# Side-chain preferences of an antibody Fv modelled against a DUF4242 protein

The target was a DUF4242 domain-containing protein from Pseudonocardiaceae.

Target sequence: MSDPWLLIEVLDGEVPASEWRRAHGEAFLNAAIAERAVRWSWRVHRRGVVFEIAFRTERIRDEFRSRSSIKEALAAVPDPHYGLTIVPGGGD

Starting Fv, numbered sequentially along each chain: VH: QVQLQQSGPRLVRPSQTLSLTCAISGDSVSSFLYVWSWIRQSPSRGLEWLGRTFYYNEWYNDYAVSVKSRITVNPDTSRNQFTLQLNSVTPEDTALYYCARGNLSTNPPLFEYWGQGTLVTVSS VL: QSALTQPASVSGSPGQSITISCTGTSSDIGSGGRVTWYQQHPDKAPKVLLYYVDQRPSGVSSRFSGSKSGNTASLTISGLQAEDQADYHCSSFGSGEFLVFGGGTKLTVL

A model of the two together, with the target as the first chain:
Amino acid sequence: MSDPWLLIEVLDGEVPASEWRRAHGEAFLNAAIAERAVRWSWRVHRRGVVFEIAFRTERIRDEFRSRSSIKEALAAVPDPHYGLTIVPGGGD
Amino acid sequence: QVQLQQSGPRLVRPSQTLSLTCAISGDSVSSFLYVWSWIRQSPSRGLEWLGRTFYYNEWYNDYAVSVKSRITVNPDTSRNQFTLQLNSVTPEDTALYYCARGNLSTNPPLFEYWGQGTLVTVSS
Amino acid sequence: QSALTQPASVSGSPGQSITISCTGTSSDIGSGGRVTWYQQHPDKAPKVLLYYVDQRPSGVSSRFSGSKSGNTASLTISGLQAEDQADYHCSSFGSGEFLVFGGGTKLTVL
């Protein structure tokens, strides 16, 4: 059984990714609760932060990604060219 | 400083309802980002998460499958507390019951603050 | 029936390193599941030791480290000290359950 999931890695740029998370993390929590996501977490590593989230369906994952607050946050990452990685997985 | 103070009976008869209260100081039961959970511990099953309540624009509840038909967790904003009610108890419900605050920045949450624990015995 | 399997006990001498395992399934720990470790001294509530496999909260010694491989998460305690003697619990999400714990491991420091 594999819940659809999304991994979003945000690397440091001129501003630390931790500062970006502080500014935008509420939008991710709001979206996770509104969509009744199955699970989520933030992880910190030396070069950035990772948000991981799992959903009940692939449709809900797609809706999460298309929320305006999420798109605005991702557009504001410290390094938009090389510092943003989004990996979907799971489902079937 | 957040503190959780538990109260409730130590002995409950089989088939009755187990009721426990967790009073909160230094925080609000309706605080953004926090969830209020009940966790029990027994020698035979170890730690066991039972359920939670939290406020985010409205109140939410989540319950463990094993107790879902018998459990209710209710907030009380006027007294700044939350309660556990577990119906139709049997001796298998004998355990040390904890209340705990978790942080929703991660789900399932981390439980950073715990009450003192209440040992509840279910026996005739 | 514990959803996550831990050894019942582990022992070690001061200064040694020891490892406590927490084994789940391909649908929880094995699918990138988050693992939290709690330390519990006698007559006290558990406290968070590590979260998301290997993250240390402020105030937790760097002697505690975590890793995950396949369906098994591991807590490693290096430079073992007498005060490390405690029960250790892992937790994660479970199949069909919101949150599950392992059965717990009693660490004895000899």

All structures were predicted, and the effect of each mutation was inferred from those predictions rather than measured.

## The heavy chain at target N30, I33 and W40

The first candidate, heavy-chain Y56→F, was predicted to be unfavorable for binding. In the starting design, which served as the baseline, this CDR-H2 tyrosine lay against target N30 and I33 and hydrogen-bonded to N30. The variant could not be placed reliably on the target. Since phenylalanine keeps the ring and lacks only the hydroxyl, the polar link to N30 probably mattered.

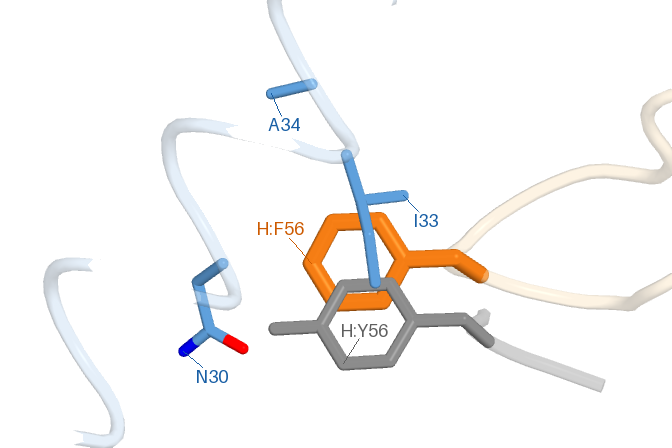
Heavy-chain Y56→F is shown beside target N30 and I33, with the old side chain gray, the new one orange and the target residues blue. Only one of the repeated predictions is pictured each time, with dashes for its possible hydrogen bonds; a bond that most other predictions lack is treated as absent in the text.

What heavy-chain N107→L did, in the prediction, was reduce binding. The CDR-H3 asparagine had hydrogen-bonded to the backbone of target V38, rested against W40 and paired with that residue through its main chain. Leucine is similar in size but has no side-chain hydrogen bonding, which may have suited the exposed strand poorly, although its own contacts remained uncertain.

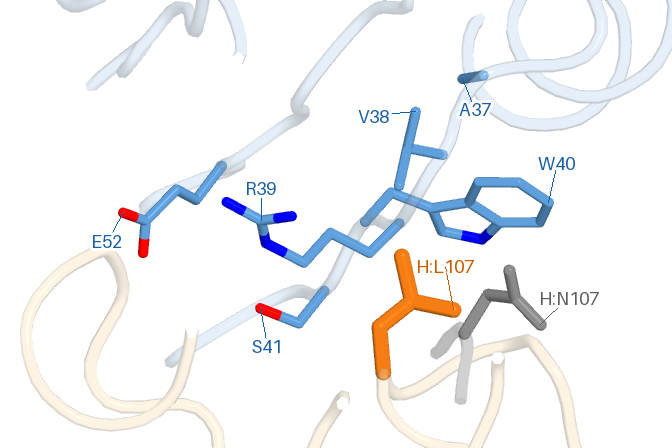
Heavy-chain N107→L is overlaid on the baseline pose near target V38, R39 and W40.

Relative to the baseline, heavy-chain Y56→D with heavy-chain Y60→I made the Fv a poorer predicted binder. Both tyrosines had covered target I33, with Y56 also meeting target N30 and Y60 meeting target R36. No dependable arrangement emerged for the variant. Removing aromatic cover from the helix was a plausible cause, but the cost could not be divided between the mutations.

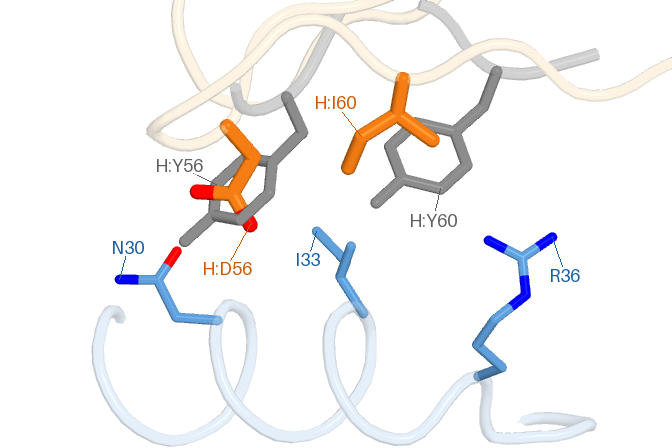
Heavy-chain Y56→D and Y60→I appear with target N30, I33 and R36.

The affinity of the heavy-chain Y60→W variant was estimated to be lower than that of the baseline. Tyrosine had fitted against target I33 and R36, whereas tryptophan left the binding geometry in doubt. Aromatic character alone thus seemed insufficient, and the size of the ring or its hydroxyl may also have counted.

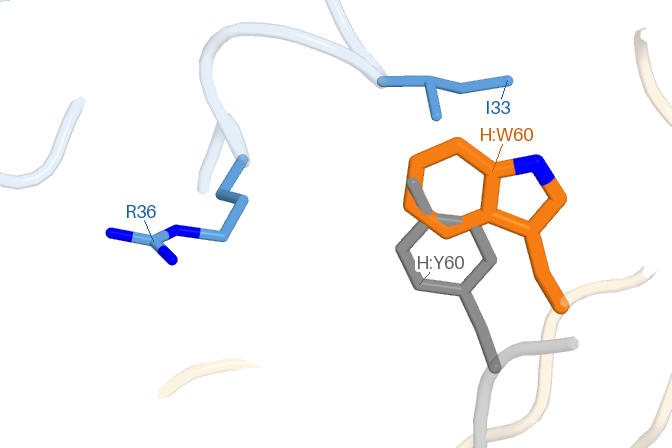
Heavy-chain Y60→W is shown beside target I33 and R36.

Combining heavy-chain F54→Q with heavy-chain L104→Y was computed to be unfavorable. F54, in CDR-H2, had made no consistent contact, while L104, in CDR-H3, had leaned on target W40 and hydrogen-bonded to it through the backbone. Tyrosine might have crowded that site, or glutamine might have unsettled its own loop, but the modelled complex was too uncertain to tell.

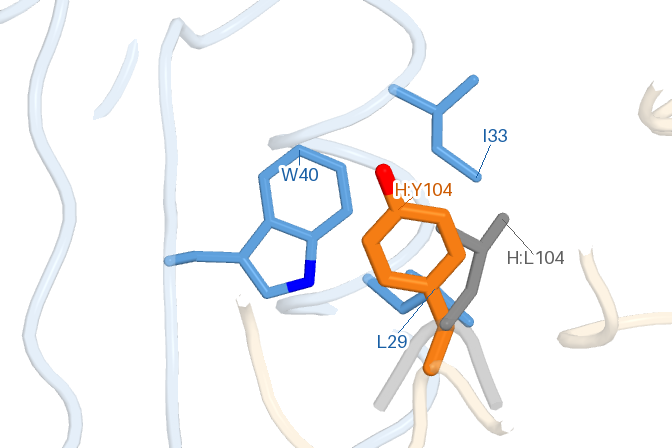
Heavy-chain L104→Y is overlaid on the baseline pose near target L29, I33 and W40.

## The light chain at target R43 and E52

The predicted effect of heavy-chain Y56→F together with light-chain Y52→N was, in essence, to reduce binding. The heavy-chain tyrosine had bonded to target N30, and the light-chain tyrosine, in CDR-L2, had lain along target R43 and bonded to target E52. The candidate had no well-defined placement. Because Y56→F had already been unfavorable alone, the result said little about the asparagine.

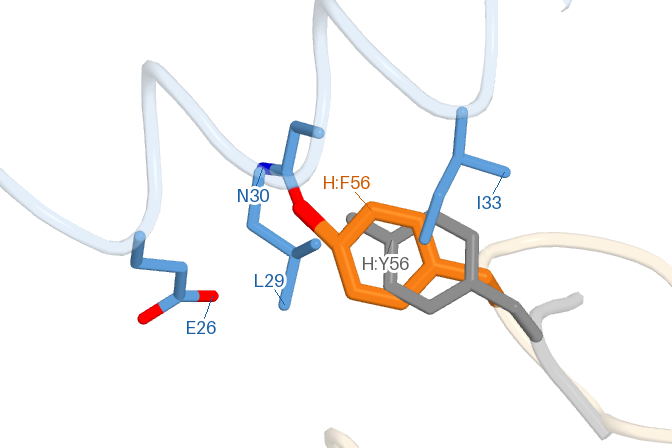
Heavy-chain Y56→F appears with target E26, L29, N30 and I33.

Compared with the baseline, light-chain G32→S made the Fv a poorer binder in the model. The CDR-L1 glycine had only grazed target E52. Serine could in principle donate a hydrogen bond to that carboxylate, but no trustworthy structure was obtained, and the contacts did not explain the decline.

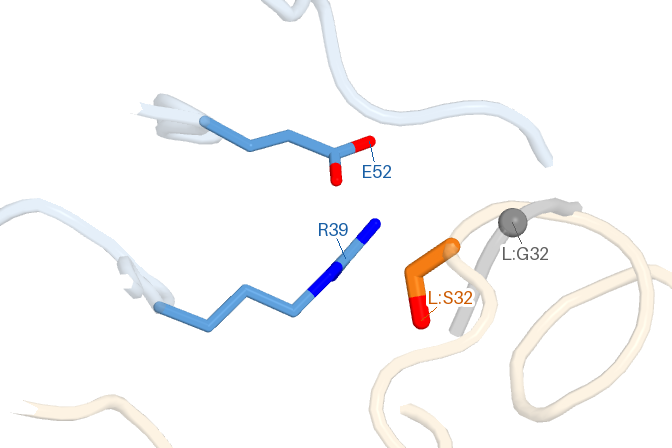
Light-chain G32→S is overlaid on the baseline pose near target R39 and E52.

The light-chain Q55→V variant had a lower estimated affinity than the baseline. This CDR-L2 glutamine had made only glancing contact with target R43 and V44, and the position of the variant was unresolved. A short, branched, nonpolar side chain may have suited this edge less well than a flexible amide.

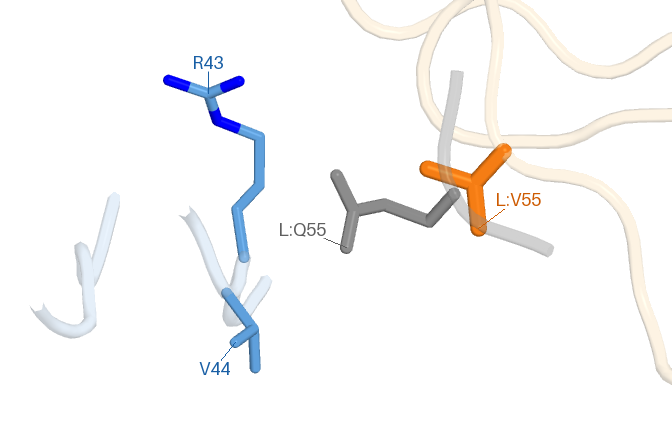
Light-chain Q55→V is shown beside target R43 and V44.

Light-chain G32→T with light-chain R34→I was predicted to be strongly favorable, and both mutations entered the baseline. The original CDR-L1 residues had scarcely reached target E52 and S41, respectively. Threonine now rested on target R39 and hydrogen-bonded to E52, while isoleucine settled against target R39, W40, S41 and E52. The backbone of light-chain G33 also gained a hydrogen bond to target E52, and light-chain Q55 closed onto target V44. Replacing an arginine near an arginine-bearing strand may have eased repulsion and allowed a closer fit, although neither mutation was tested alone.

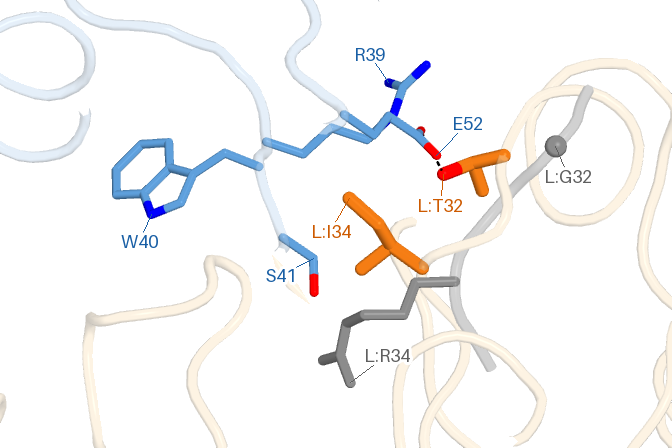
Light-chain G32→T and R34→I appear with target R39, W40, S41 and E52.

## Both chains along the target's strands

What heavy-chain N107→F and light-chain D54→Q did together was sharply reduce predicted binding. The asparagine had bonded to the backbone of target V38 and W40, whereas the aspartate had only brushed target R43. The variant yielded no credible binding geometry. A bulky ring beside the strand and the loss of negative charge near R43 were both possible causes.

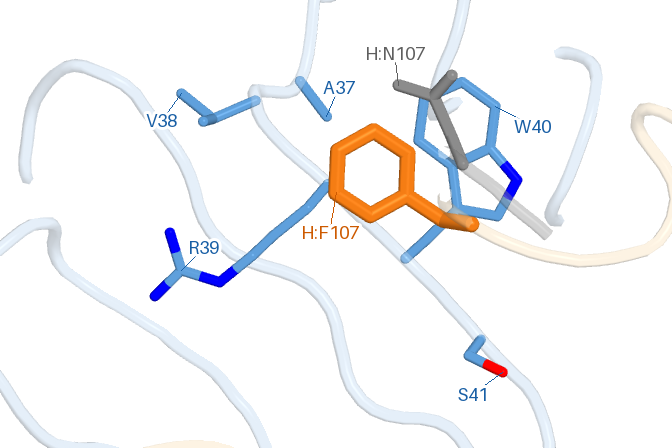
Heavy-chain N107→F is overlaid on the baseline pose near target V38, R39 and W40.

Relative to the baseline, heavy-chain N107→A made the Fv a far poorer predicted binder. Alanine preserved the main-chain pairing with target W40 and touched R39 and W40, but the hydrogen bond to the backbone of target V38 disappeared. With a small nonpolar residue now disfavored alongside larger ones, the amide itself appeared important, whether for contacting the target or for shaping CDR-H3.

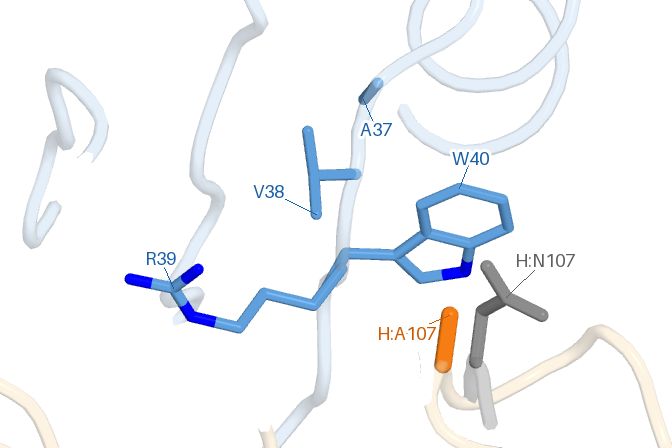
Heavy-chain N107→A is shown beside target V38, R39 and W40.

For the candidate carrying heavy-chain L33→I and light-chain Y52→R, affinity was estimated to be far below that of the baseline. Isoleucine met target L29 just as leucine had. Arginine stayed against target S41 and R43, but brought its positive charge close to R43 and gave up the tyrosine's hydrogen bond to target E52. That glutamate also lost its hydrogen bonds with light-chain T32 and G33 and its packing with light-chain I34. These changes suggested an electrostatic mismatch, though the arginine was not examined separately.

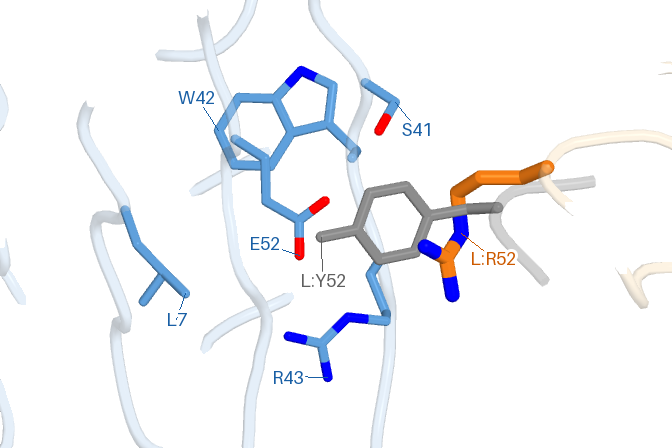
Light-chain Y52→R appears with target S41, R43 and E52.

Heavy-chain L104→G with light-chain F93→M was computed to be strongly unfavorable. Glycine kept the backbone hydrogen bond to target W40 but had no side chain to lay against it, while methionine retained the CDR-L3 contact with target R39. Hydrogen bonds were also lost from heavy-chain Y56 to target N30, and from light-chain T32 and G33 to target E52. Reduced bulk and greater flexibility may together have loosened the wider interface.

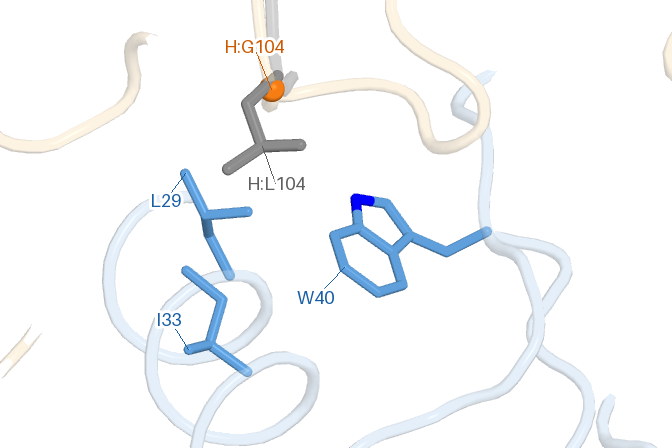
Heavy-chain L104→G is shown beside target L29, I33 and W40.

## The charged residues and their neighboring loops

What heavy-chain F32→R and light-chain F98→M did was boost predicted binding, and the pair was carried into the baseline. In CDR-H1, phenylalanine had simply rested against target E26, whereas arginine formed a salt bridge with it and hydrogen-bonded to target N30. Neither residue at light-chain position 98 engaged the target consistently. Charge complementarity at the helix was the most visible explanation, but an indirect contribution from methionine could not be excluded.

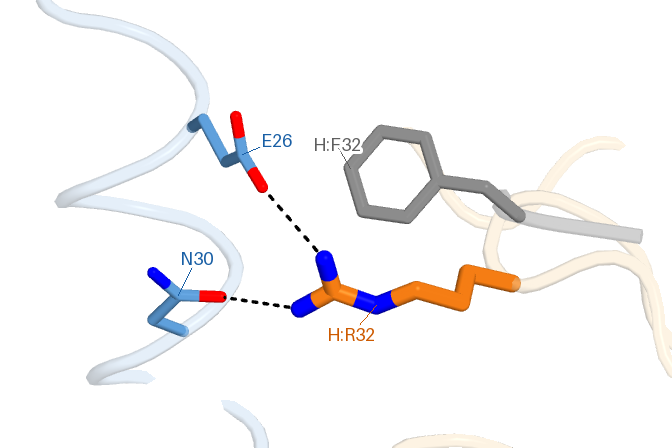
Heavy-chain F32→R appears with target E26 and N30.

Against this baseline, heavy-chain Y60→E with light-chain Y52→S gave a poorer modelled binder. Glutamate exchanged packing on target I33 and R36 for a salt bridge with R36. Serine hydrogen-bonded to target S41 and the backbone of W42 and still touched R43, but no longer reached target E52, which also parted from light-chain I34. The new polar contacts, including one from light-chain S31 to target R39, apparently did not compensate for the missing tyrosines.

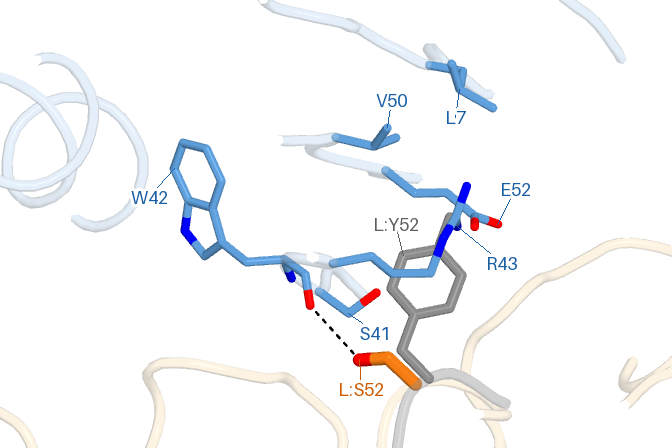
Light-chain Y52→S is shown beside target S41, W42, R43 and E52.

The affinity of the heavy-chain P109→F variant was estimated to be higher than that of the baseline, which it replaced. The CDR-H3 proline had made no lasting contact, and phenylalanine only skimmed target V38 and R39. Elsewhere, heavy-chain F54 gained packing on target I33 and heavy-chain D62 gained a salt bridge with target R36, although heavy-chain R52 also drew near that like charge. Heavy-chain R32 and N107 lost their hydrogen bonds to target N30 and V38, respectively, and heavy-chain T106 left target S41. The benefit therefore seemed indirect, perhaps a reseating of the heavy-chain loops in which the V38 bond became dispensable.

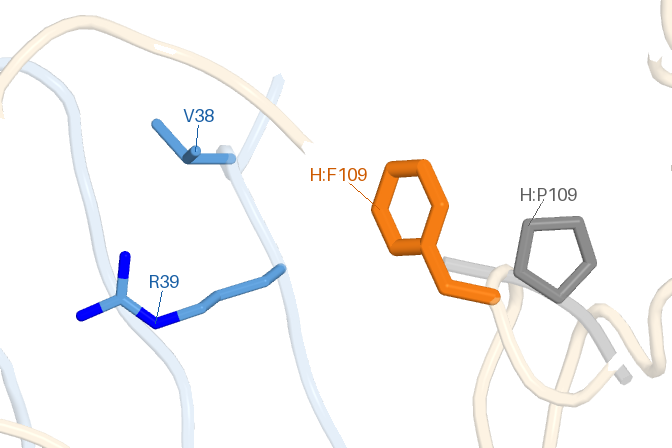
Heavy-chain P109→F appears with target V38 and R39.

The CDR-H3 pair of heavy-chain S105→G and P108→I was predicted to be unfavorable. Backbone hydrogen bonding at position 105 shifted from target W40 to R21 and W42, while isoleucine, like proline, lay against W40. Light-chain E97 gained a salt bridge with target R56, and heavy-chain R52 no longer approached target R36. However, heavy-chain L104 lost contact with target I33, and light-chain S95 lost its hydrogen bond to the backbone of target M1. These mixed changes did not settle the cause, though both mutations could have made the loop more flexible.

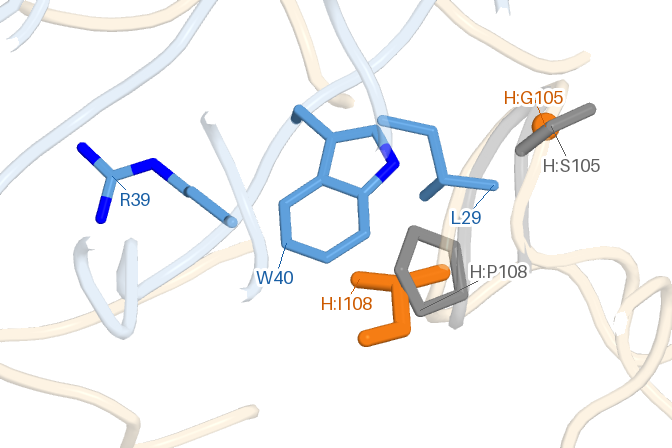
Heavy-chain S105→G and P108→I are shown beside target L29, R39 and W40.

The computed effect of heavy-chain Y60→A with light-chain Y52→F was to reduce binding. Alanine no longer reached target I33 or R36, and both the salt bridge from heavy-chain D62 to R36 and the packing of heavy-chain L104 on I33 were lost. Phenylalanine covered target S41, W42, R43 and E52 but could not hydrogen-bond to the glutamate. The missing heavy-chain ring, the missing light-chain hydroxyl or both may have been responsible.

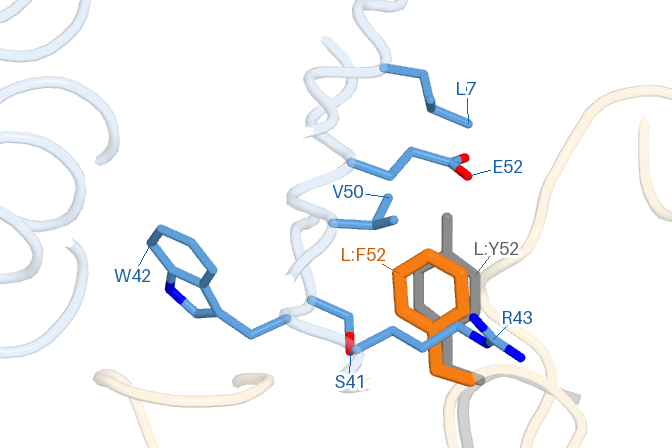
Light-chain Y52→F appears with target S41, W42, R43 and E52.

## The interface as a whole

The best design combined heavy-chain F32→R and P109→F with light-chain G32→T, R34→I and F98→M. It was predicted to bind far better than the starting Fv, and its interface was modelled with confidence.

Its sequence was: VH: QVQLQQSGPRLVRPSQTLSLTCAISGDSVSSRLYVWSWIRQSPSRGLEWLGRTFYYNEWYNDYAVSVKSRITVNPDTSRNQFTLQLNSVTPEDTALYYCARGNLSTNPFLFEYWGQGTLVTVSS VL: QSALTQPASVSGSPGQSITISCTGTSSDIGSTGIVTWYQQHPDKAPKVLLYYVDQRPSGVSSRFSGSKSGNTASLTISGLQAEDQADYHCSSFGSGEMLVFGGGTKLTVL

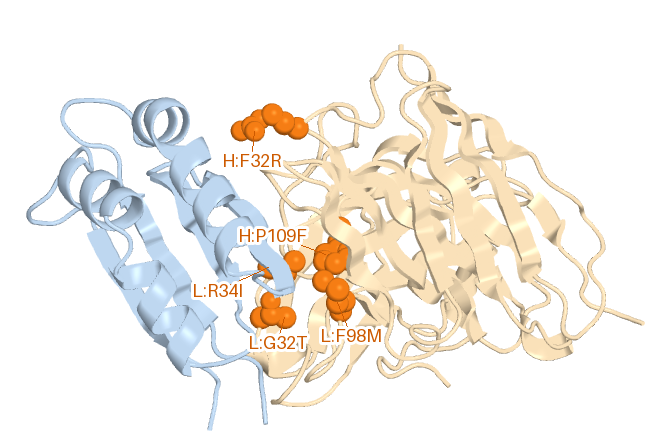
The final complex is shown with the target pale blue, the Fv pale orange and the side chains that differ from the start as orange spheres.

Along the target's strands, the predictions favored close packing combined with hydrogen-bond donors for target E52. Light-chain T32 and I34 supplied these as a pair, whereas serine alone at position 32 was disfavored. Light-chain Y52 offered both a ring and a hydroxyl, and every candidate replacing it fared worse, though each carried a second mutation. In heavy-chain CDR-H3, the preferred residues were a moderately sized hydrophobic leucine at 104, a polar asparagine at 107 and phenylalanine rather than proline at 109, with S105 and P108 retained.

Along the helix, the predictions favored heavy-chain tyrosines at 56 and 60, covering target I33 and reaching N30 and R36. The best model also matched charges, placing heavy-chain R32 opposite target E26, heavy-chain D62 opposite target R36 and light-chain D54 opposite target R43. The predictions argued against nonpolar replacements for heavy-chain N107 and, less directly, against positive charge beside target R43, added glycine in CDR-H3 and the exchange of interface tyrosines for smaller polar residues.